The target is an Nmd3 N-terminal domain-containing protein from a Candidatus Woesearchaeota archaeon, possibly just one domain of it: MDKNPKYFEGVLQLRSPSLEIIDFVAAEIEKKEIVWISKTVKQKNGIDIYISSNKFLKQLAKKLKSKFSGELVETRSLFSKNRQTSKPVYRGCVLFRNYNLKKGQIIKHRGDSIKIISLGRDILGRSMKNNKKVHIRFGELRG

The starting binder is an antibody Fv with heavy (HC) and light (LC) chains: VH: QVQLQQSGPELVKPGASVKISCKASGYTFKKYHISWVKQRPGEGPEWIGRINTKNGKISSTGKFKDKATLTADKSSNTAYIHLSSLTSEDSAVYFCAREEKYNSSLYWGQGTTLTVSS VL: DIQMTQSPASLSASVGEAVTITCRLSENWVDYFAWYQQKQGKSPQLLVYRGSNLEEGVPSRFSGSGSGTQFSLKINSLQPEDFGTYYCQHYFFFLFTFGGGTKLEIK

Predicted starting complex, target first:
């Protein structure tokens, strides 16, 4: 197969990934005969993986969200213009941020200590101040 | 017991091709990738590439793209490396290795010495 | 591209001494790192995986340490059977990289 090795259609941005997440991403790419990594770019707390197929990237995003607890953000970014058509060329971008949280862990959120009950698409916790359930989106942990 | 049994030494002339076999036993062949590694005398190992034994997908360095072709036969639990257009630079010991899950280390076969001599 | 440098290239030591072999990476945040011992004419044998985990059957005088960009193999109280060549290995997204080796010789 002599495809352009530098060709890509999307970028997967992993932030603070565990070894489990890295192994999962690698395994999913390995399952697809026609999907390849065009390059990787190292970041301070993560890695950007340039992937040949945007369709695969979207499928991978769904699997990451389903299998791992973390922040998933899907965007589209302007990459370049097509030289022949002068139309914008957009690339998919999926960010997955791992917070390395566990059930039973105590975290601070808006001044409260919250004990984590479950981890899914969102964090379900219990305030240690008033014993009420608290739902926290992963994106809220950055602020 | 996991074993990787490689075919015997090869002595070949420049320009020829050779196919080295690696027969696996003691584990489920399709569950593990097989890597191939080149080691010239007095040098460190050099990774050639891997084959996914379940679906045949190959990953290799650009250096070996036109030199080495990796295959696997699930019915015989055997992986192969085919080396073409041989030169003296291809003289080395070639190892197959099973890639260990979860720790990304290698379990090595005994090696196959290839000598390319005019 | 990850650059990996193993040092020293050769090392002379006496039985009973302690030695340390080091590998440095230009960048890294994944601890898929292994150490191998290779005797002349033999295949490499795994000593340490994932930076610090000792392979079954490897004597406790071997230990691995490190994280990030630097990993070390220490051999306490060298034995005659420990002389040979040592290689580090890193794995990152489908790529195995080996160090250049450290030849450990008897003084």
């Amino acid at each position: 197969m002599d495809k352009n090795p530098k060709y890509f259609e999307g970028v997967l941005q992993l932030r603070s990934p565990s070894l489990e997440i890295i192994d999962f991403v690698a395994a999913e790419i390995e399952k697809k005969e026609i999907v390849w990594i065009s390059k990787t770019v190292k970041q301070k707390n993560g890695i950007d993986i340039y992937i040949s197929s945007n369709k695969f990237l979207k499928q991978l995003a769904k699997k990451l969200k389903s299998k791992f607890s973390g922040e998933l953000v899907e965007t589209r970014s302007l990459f370049s213009k097509n030289r022949q058509t002068s139309k914008p060329v957009y690339r998919g971008c999926v960010l997955f941020r791992n917070y390395n949280l566990k059930k039973g862990q105590i975290i601070k959120h808006r001044g409260d200590s919250i004990k984590i009950i479950s981890l899914g698409r969102d964090i379900l916790g219990r305030s240690m101040k008033n014993n009420k359930k608290v739902h926290i989106r992963f994106g809220e942990l950055r602020g | 017991q996991v074993q990787l049994q490689q075919s015997g030494p090869e002595l070949v002339k420049p320009g020829a091709s050779v196919k080295i076999s690696c027969k696996a036993s003691g584990y489920t062949f399709k569950k593990y990738h097989i890597s191939w590694v080149k080691q010239r005398p007095g040098e460190g190992p050099e990774w050639i590439g891997r084959i996914n034994t379940k679906n045949g997908k190959i990953s290799s360095t650009g250096k070996f793209k036109d030199k080495a072709t990796l295959t696997a036969d699930k019915s015989s639990n055997t992986a192969y490396i085919h080396l073409s257009s041989l030169t003296s630079e291809d003289s080395a010991v070639y190892f197959c290795a099973r890639e260990e899950k979860y720790n990304s280390s290698l379990y090595w076969g005994q090696g196959t010495t290839l000598t390319v001599s005019s | 591209d990850i650059q990996m440098t193993q040092s020293p290239a050769s090392l002379s030591a006496s039985v009973g001494e302690a030695v340390t072999i080091t590998c440095r990476l230009s960048e890294n945040w994944v601890d898929y790192f292994a150490w191998y011992q290779q005797k002349q004419g033999k295949s490499p044998q795994l000593l340490v995986y994932r930076g610090s985990n000792l392979e079954e059957g490897v004597p406790s005088r071997f230990s691995g340490s490190g994280s990030g960009t630097q990993f070390s193999l220490k051999i306490n109280s060298l034995q005659p059977e420990d002389f040979g060549t040592y290689y580090c290995q890193h794995y990152f997204f489908f790529l195995f990289t080996f160090g250049g080796g450290t030849k450990l010789e008897i003084k």

Each chain is numbered sequentially, without an antibody numbering scheme. Residues marked HC or LC are the binder's, and all others are the target's. Every structure and binding effect here is a computer prediction, not a measurement.

The site combines a helical face (Leu19, Ile22, Asp23, Ala26, Ile29, Glu30), strand residues (Thr40, Lys42, Ile47, Ile49) and loop residues (Pro17, Lys32, Glu33, Val35, Ile37). At the start, the LC covers the nonpolar part with CDR-L1 and CDR-L3, while CDR-H2 of the HC makes polar contacts around Glu30.

## Mutant 1

What happens when HC asparagines 52 and 55 both go to tyrosine, LC tryptophan 29 to serine and LC phenylalanine 93 to leucine?

Computed binding goes down sharply. In the starting design, HC Asn52 grazes Glu30 and HC Asn55 hydrogen-bonds to the backbone of Glu30 and Lys31. LC Trp29 and LC Phe93 both cover Ile22 and Ile47. The mutant cannot be placed reliably on the target, so its contacts are unknown and no single mutation can be blamed.

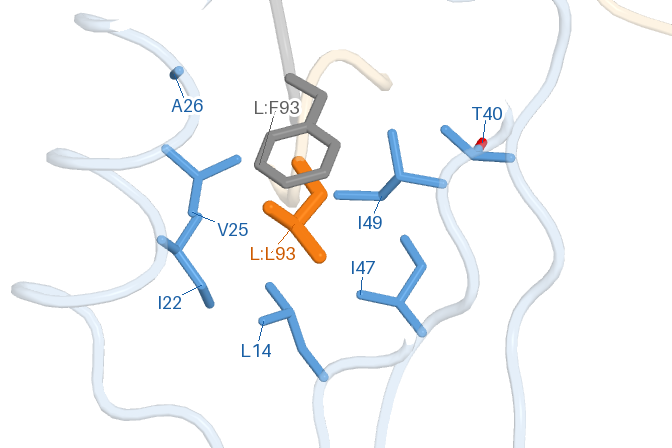
LC phenylalanine 93 to leucine near Ile22, Ala26 and Ile49, with the old side chain gray, the new one orange and target residues blue. Throughout, dashed lines are the polar contacts of just the one model drawn; some don't hold up in repeat predictions, and the text doesn't count them.

## Mutant 2

How does HC asparagine 55 to tryptophan fare alone?

It sends computed binding down. The small amide in CDR-H2 reaches the backbone of Glu30 and Lys31, whereas the mutant has no dependable placement. A bulky indole may fit poorly so close to the target's main chain.

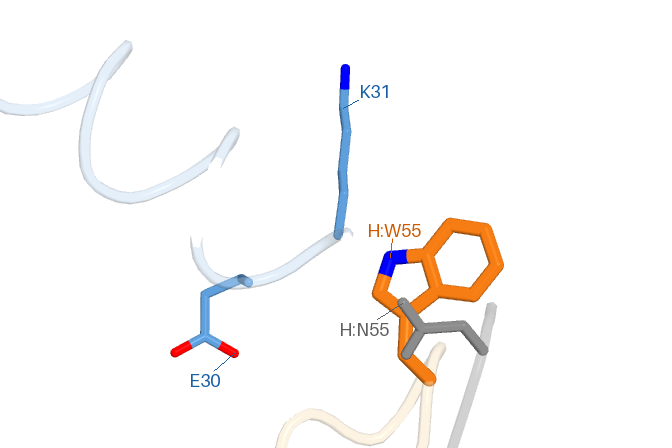
HC asparagine 55 to tryptophan beside Glu30 and Lys31.

## Mutant 3

What comes of HC serine 59 to arginine, HC tyrosine 102 to phenylalanine, LC tryptophan 29 to lysine and LC phenylalanine 94 to histidine?

Computed binding goes far down. Neither original HC residue touches the target consistently, but LC Trp29 lies against Pro17, Ile22, Gly46 and Ile47, and LC Phe94 against Ala26, Ile29, Glu30 and Ile37. Putting polar groups on these largely nonpolar patches is a plausible cause, though the new binding mode is unresolved.

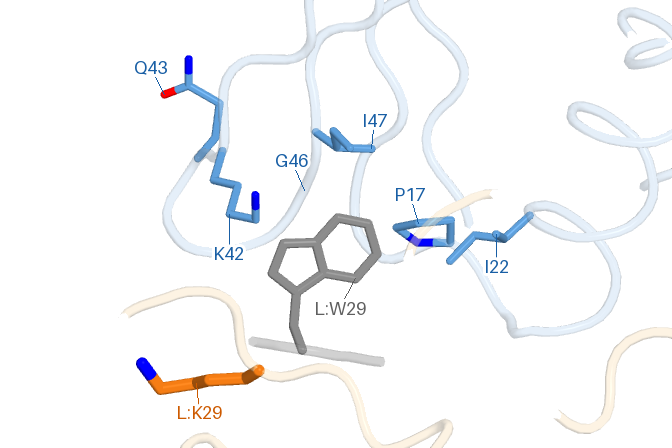
LC tryptophan 29 to lysine, overlaid on the earlier design's pose, near Pro17, Ile22 and Ile47.

## Mutant 4

What does HC lysine 57 to isoleucine do?

Computed binding goes down. The CDR-H2 lysine hydrogen-bonds to the backbone of Ile29, Lys32 and Val35, where the helix gives way to a loop. Isoleucine has no side-chain donor, which probably explains the loss, although the model cannot position this mutant with confidence.

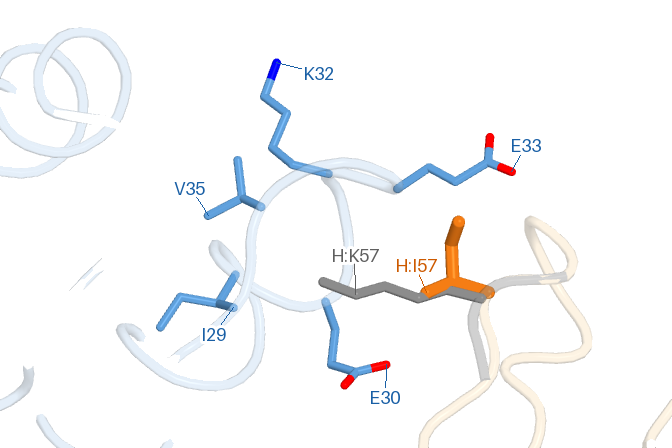
HC lysine 57 to isoleucine, overlaid on the earlier design's pose, near Ile29, Lys32 and Val35.

## Mutant 5

Where do HC arginine 50 to aspartate, HC asparagine 55 to serine, LC aspartate 31 to isoleucine and LC phenylalanine 94 to tyrosine lead?

Together they drive computed binding steeply down. HC Arg50 forms a salt bridge with Glu30, which aspartate would be expected to repel. The other mutations shorten a backbone-binding side chain, replace an acid skimming Leu19 and add a hydroxyl near Ile29 and Ile37. With no trustworthy complex, charge reversal is only a suspect.

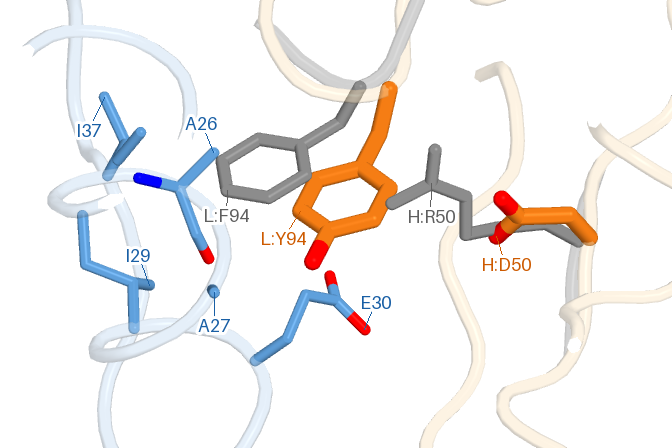
LC phenylalanine 94 to tyrosine and HC arginine 50 to aspartate, overlaid on the earlier design's pose, near Ile29, Glu30 and Ile37.

## Mutant 6

What about HC arginine 50 to tyrosine, HC asparagine 52 to glycine, LC tyrosine 32 to phenylalanine and LC phenylalanine 92 to leucine?

Down goes computed binding. The mutant lacks the HC Arg50 charge that pairs with Glu30, the LC Tyr32 hydroxyl that bonds to Asp23 and the LC Phe92 ring that rests on Ile47. Any of these could matter, and its placement is too uncertain to say which.

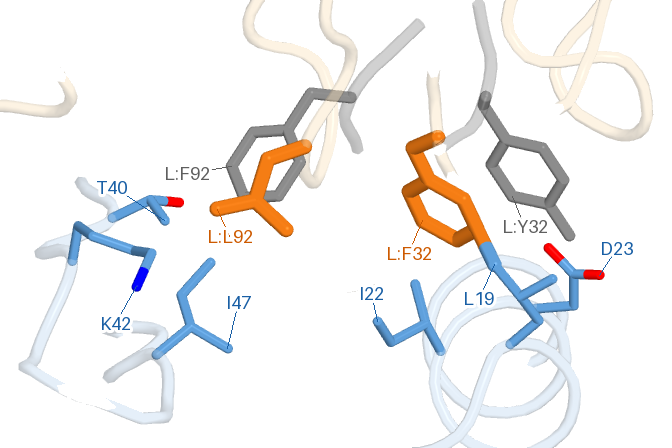
LC tyrosine 32 to phenylalanine and LC phenylalanine 92 to leucine near Asp23 and Ile47.

## Mutant 7

What is the effect of LC arginine 50 to glutamine?

Computed binding goes down. This CDR-L2 arginine only brushes Leu19, and the mutant settles into no convincing arrangement. The contacts do not explain the loss.

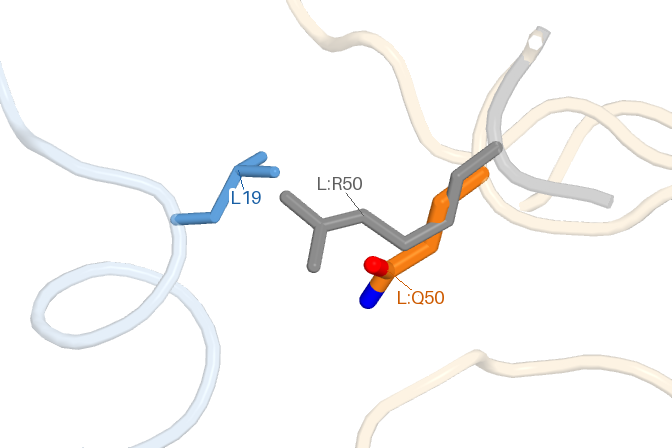
LC arginine 50 to glutamine beside Leu19.

## Mutant 8

How do HC asparagine 52 to aspartate, HC serine 59 to glutamine, LC valine 30 to methionine and LC phenylalanine 93 to proline perform?

This combination takes computed binding down. LC Phe93 fills a hydrophobic patch including Ile22, Ala26, Ile37 and Ile49. Proline has less reach and could distort CDR-L3, while HC Asp52 would bring like charge toward Glu30. Both are conjectures, since the mutant's contacts cannot be established.

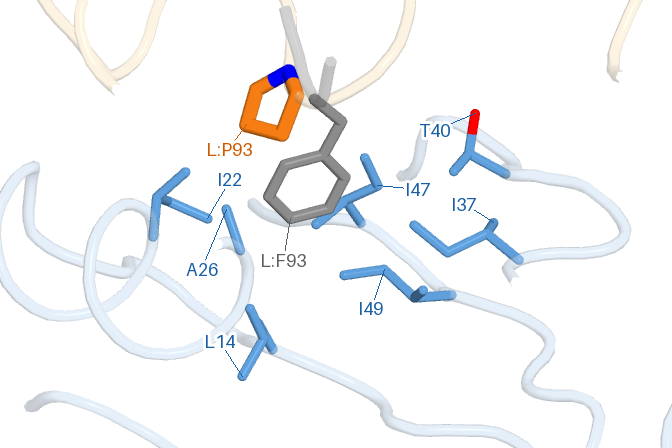
LC phenylalanine 93 to proline near Ile22, Ile37 and Ile49.

## Mutant 9

What follows from HC asparagine 52 to tyrosine, HC tyrosine 102 to threonine, LC valine 30 to leucine and LC aspartate 31 to glycine?

Computed binding goes up, and this becomes the running best. LC Leu30 rests on Pro17, whereas valine met Leu19 and Ile22. Nearby, LC Phe92 gains Ile22 and LC Phe93 gains Thr40. HC Tyr52 and LC Gly31 still only graze Glu30 and Leu19, respectively, and HC Thr102 makes no lasting contact. The LC may be seated better, but the credit belongs to the whole set.

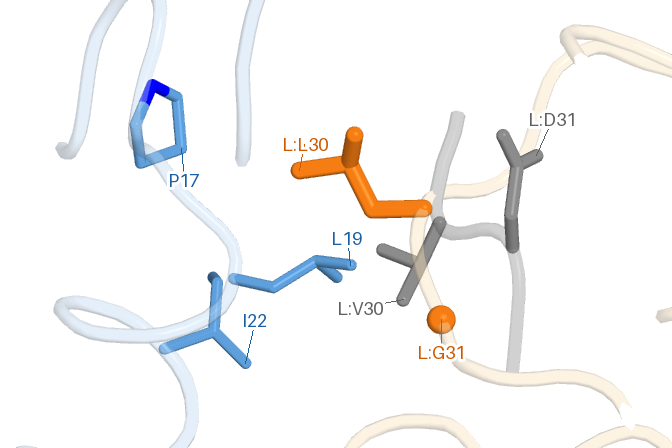
LC valine 30 to leucine and LC aspartate 31 to glycine near Pro17, Leu19 and Ile22.

## Mutant 10

How does the running best respond to HC asparagine 55 to lysine, HC lysine 57 to leucine, LC asparagine 28 to glutamine and LC glycine 31 to leucine?

Computed binding goes down by a wide margin. HC Leu57 loses lysine's backbone hydrogen bonds to Ile29, Lys32 and Val35, and merely skims Lys3 and Val35. HC Lys55 keeps a backbone bond to Glu30 and adds one to Lys32, apparently without compensating. LC Gln28 loses a faint touch on Lys42, and LC Leu31 still only brushes Leu19. Mutant 4 makes HC position 57 the likeliest cause.

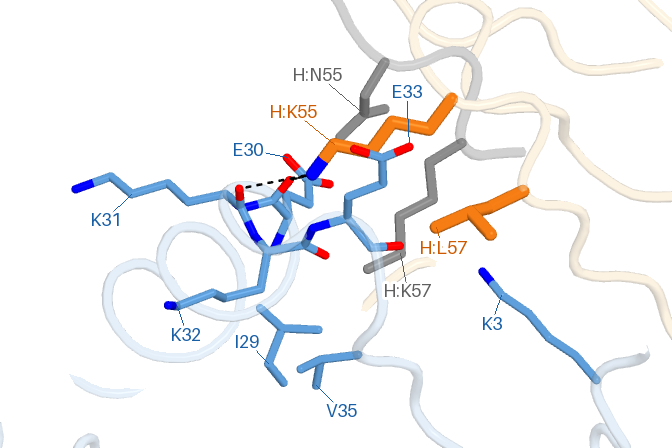
HC asparagine 55 to lysine and HC lysine 57 to leucine near Ile29, Glu30, Lys32 and Val35.

## Mutant 11

What does LC tyrosine 32 to glutamine do by itself?

The mutation brings computed binding down. Glutamine keeps the contact with Leu19 but loses the hydrogen bond to Asp23, and LC Phe93 slips off Thr40. Being polar is apparently not enough, as tyrosine's rigid ring probably holds its donor where the acid can accept it.

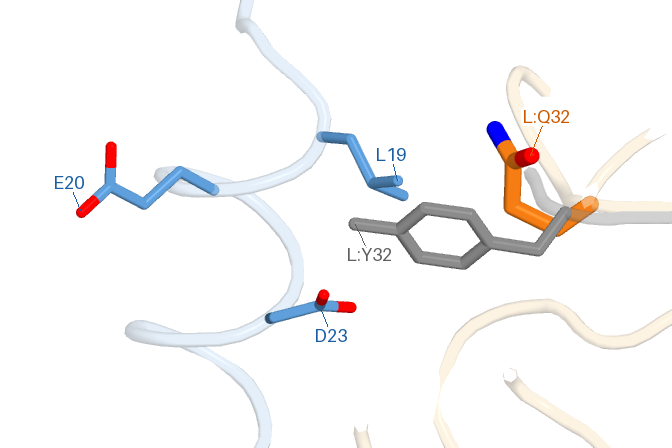
LC tyrosine 32 to glutamine near Leu19 and Asp23.

## Mutant 12

What happens with LC phenylalanine 93 to leucine alone?

Computed binding goes up, making this the running best. Leucine retains Ile22, Ala26, Ile37 and Ile49 while giving up Val25 and Thr40. Elsewhere, LC Glu27 comes to rest against Lys42, and HC Asn55 loses its backbone bond to Glu30. A smaller branched side chain may fit this aliphatic patch more comfortably. The same mutation appears in mutant 1, where its companions or the different background may have masked a benefit.

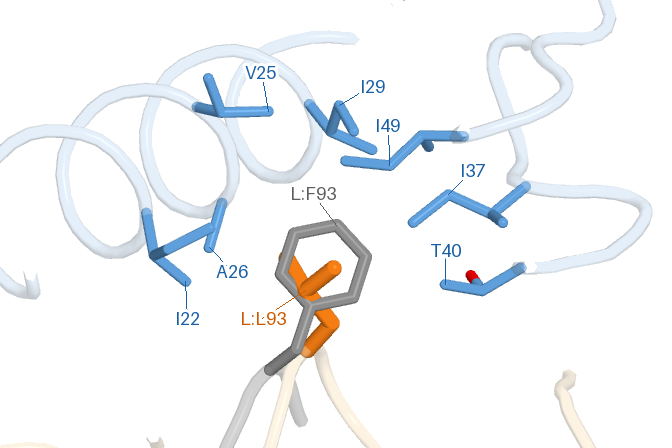
LC phenylalanine 93 to leucine among Ile22, Ala26, Ile37 and Ile49.

## Mutant 13

What results from HC tyrosine 52 to lysine, LC glycine 31 to lysine, LC tyrosine 32 to leucine and LC phenylalanine 92 to tryptophan?

Computed binding goes a long way down. The lysines replace residues with only glancing contacts, but LC Leu32 cannot hydrogen-bond to Asp23, echoing mutant 11. LC Trp92 may also crowd Ile22 and Ile47. No credible complex emerges to test either idea.

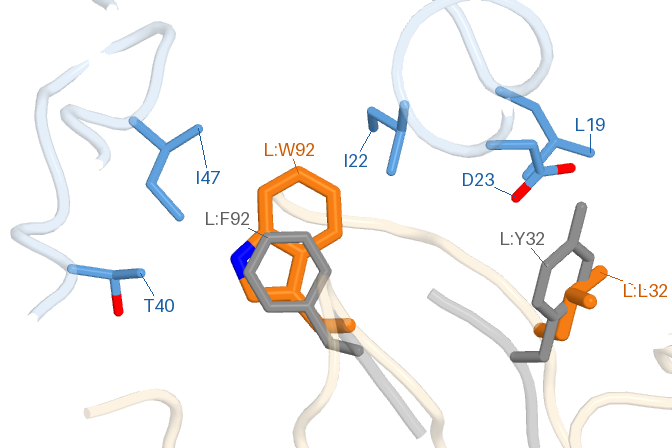
LC phenylalanine 92 to tryptophan and LC tyrosine 32 to leucine near Ile22, Asp23 and Ile47.

## Mutant 14

How do HC tyrosine 52 to glycine, LC tyrosine 32 to threonine, LC leucine 93 to threonine and LC phenylalanine 94 to leucine turn out?

They pull computed binding down heavily. LC Thr32 is probably too short to reach Asp23, LC Thr93 would put a hydroxyl among isoleucines, and LC Leu94 offers less surface to Ile29 and Ile37. These remain inferences, because the mutant's position on the target is uncertain.

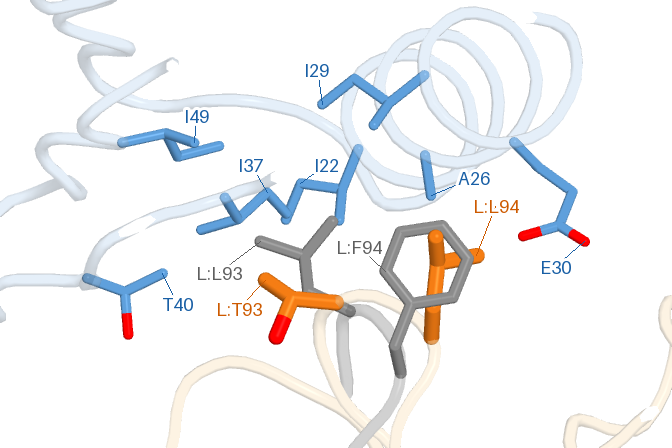
LC leucine 93 to threonine and LC phenylalanine 94 to leucine near Ile22, Ile29, Ile37 and Ile49.

## What the target wants

Mutant 12 is the best overall, with computed binding far above the start and a moderately confident interface. It carries HC Tyr52, HC Thr102, LC Leu30, LC Gly31 and LC Leu93.

Its sequence is: VH: QVQLQQSGPELVKPGASVKISCKASGYTFKKYHISWVKQRPGEGPEWIGRIYTKNGKISSTGKFKDKATLTADKSSNTAYIHLSSLTSEDSAVYFCAREEKTNSSLYWGQGTTLTVSS VL: DIQMTQSPASLSASVGEAVTITCRLSENWLGYFAWYQQKQGKSPQLLVYRGSNLEEGVPSRFSGSGSGTQFSLKINSLQPEDFGTYYCQHYFLFLFTFGGGTKLEIK

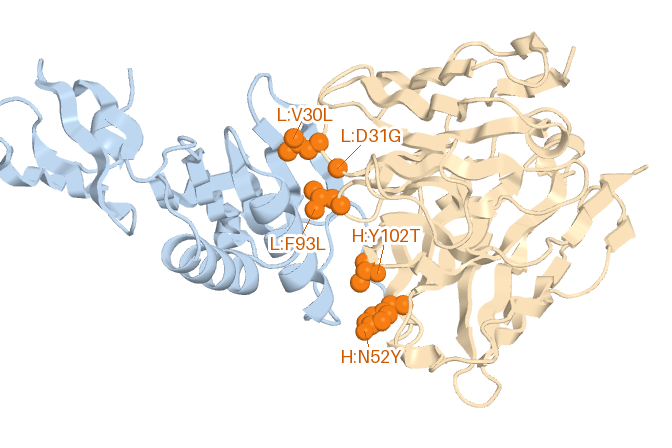
The whole final complex, with the target pale blue, the binder pale orange and side chains that differ from the start as orange spheres.

The predictions favor a hydrophobic CDR-L3, with LC Phe92 on Ile22 and Ile47, LC Leu93 among Ile22, Ala26, Ile37 and Ile49, and LC Phe94 against Ile29 and Ile37. Of these, only position 93 is tested alone, and there leucine beats phenylalanine. At the rim, LC Leu30 covers Pro17, while LC Glu27 and LC Trp29 meet Lys42.

They also favor well-placed donors: LC Tyr32 for Asp23, and HC Lys57 for the backbone of Lys32 and Val35. In the final model, Glu30 hydrogen-bonds to HC His33, and the starting salt bridge with HC Arg50 no longer features.

Single mutations argue against an aliphatic residue at HC 57, tryptophan at HC 55, and glutamine at LC 32 or LC 50. Less directly, the combined mutants suggest avoiding acids near Glu30 and polar side chains on the isoleucine-rich patch.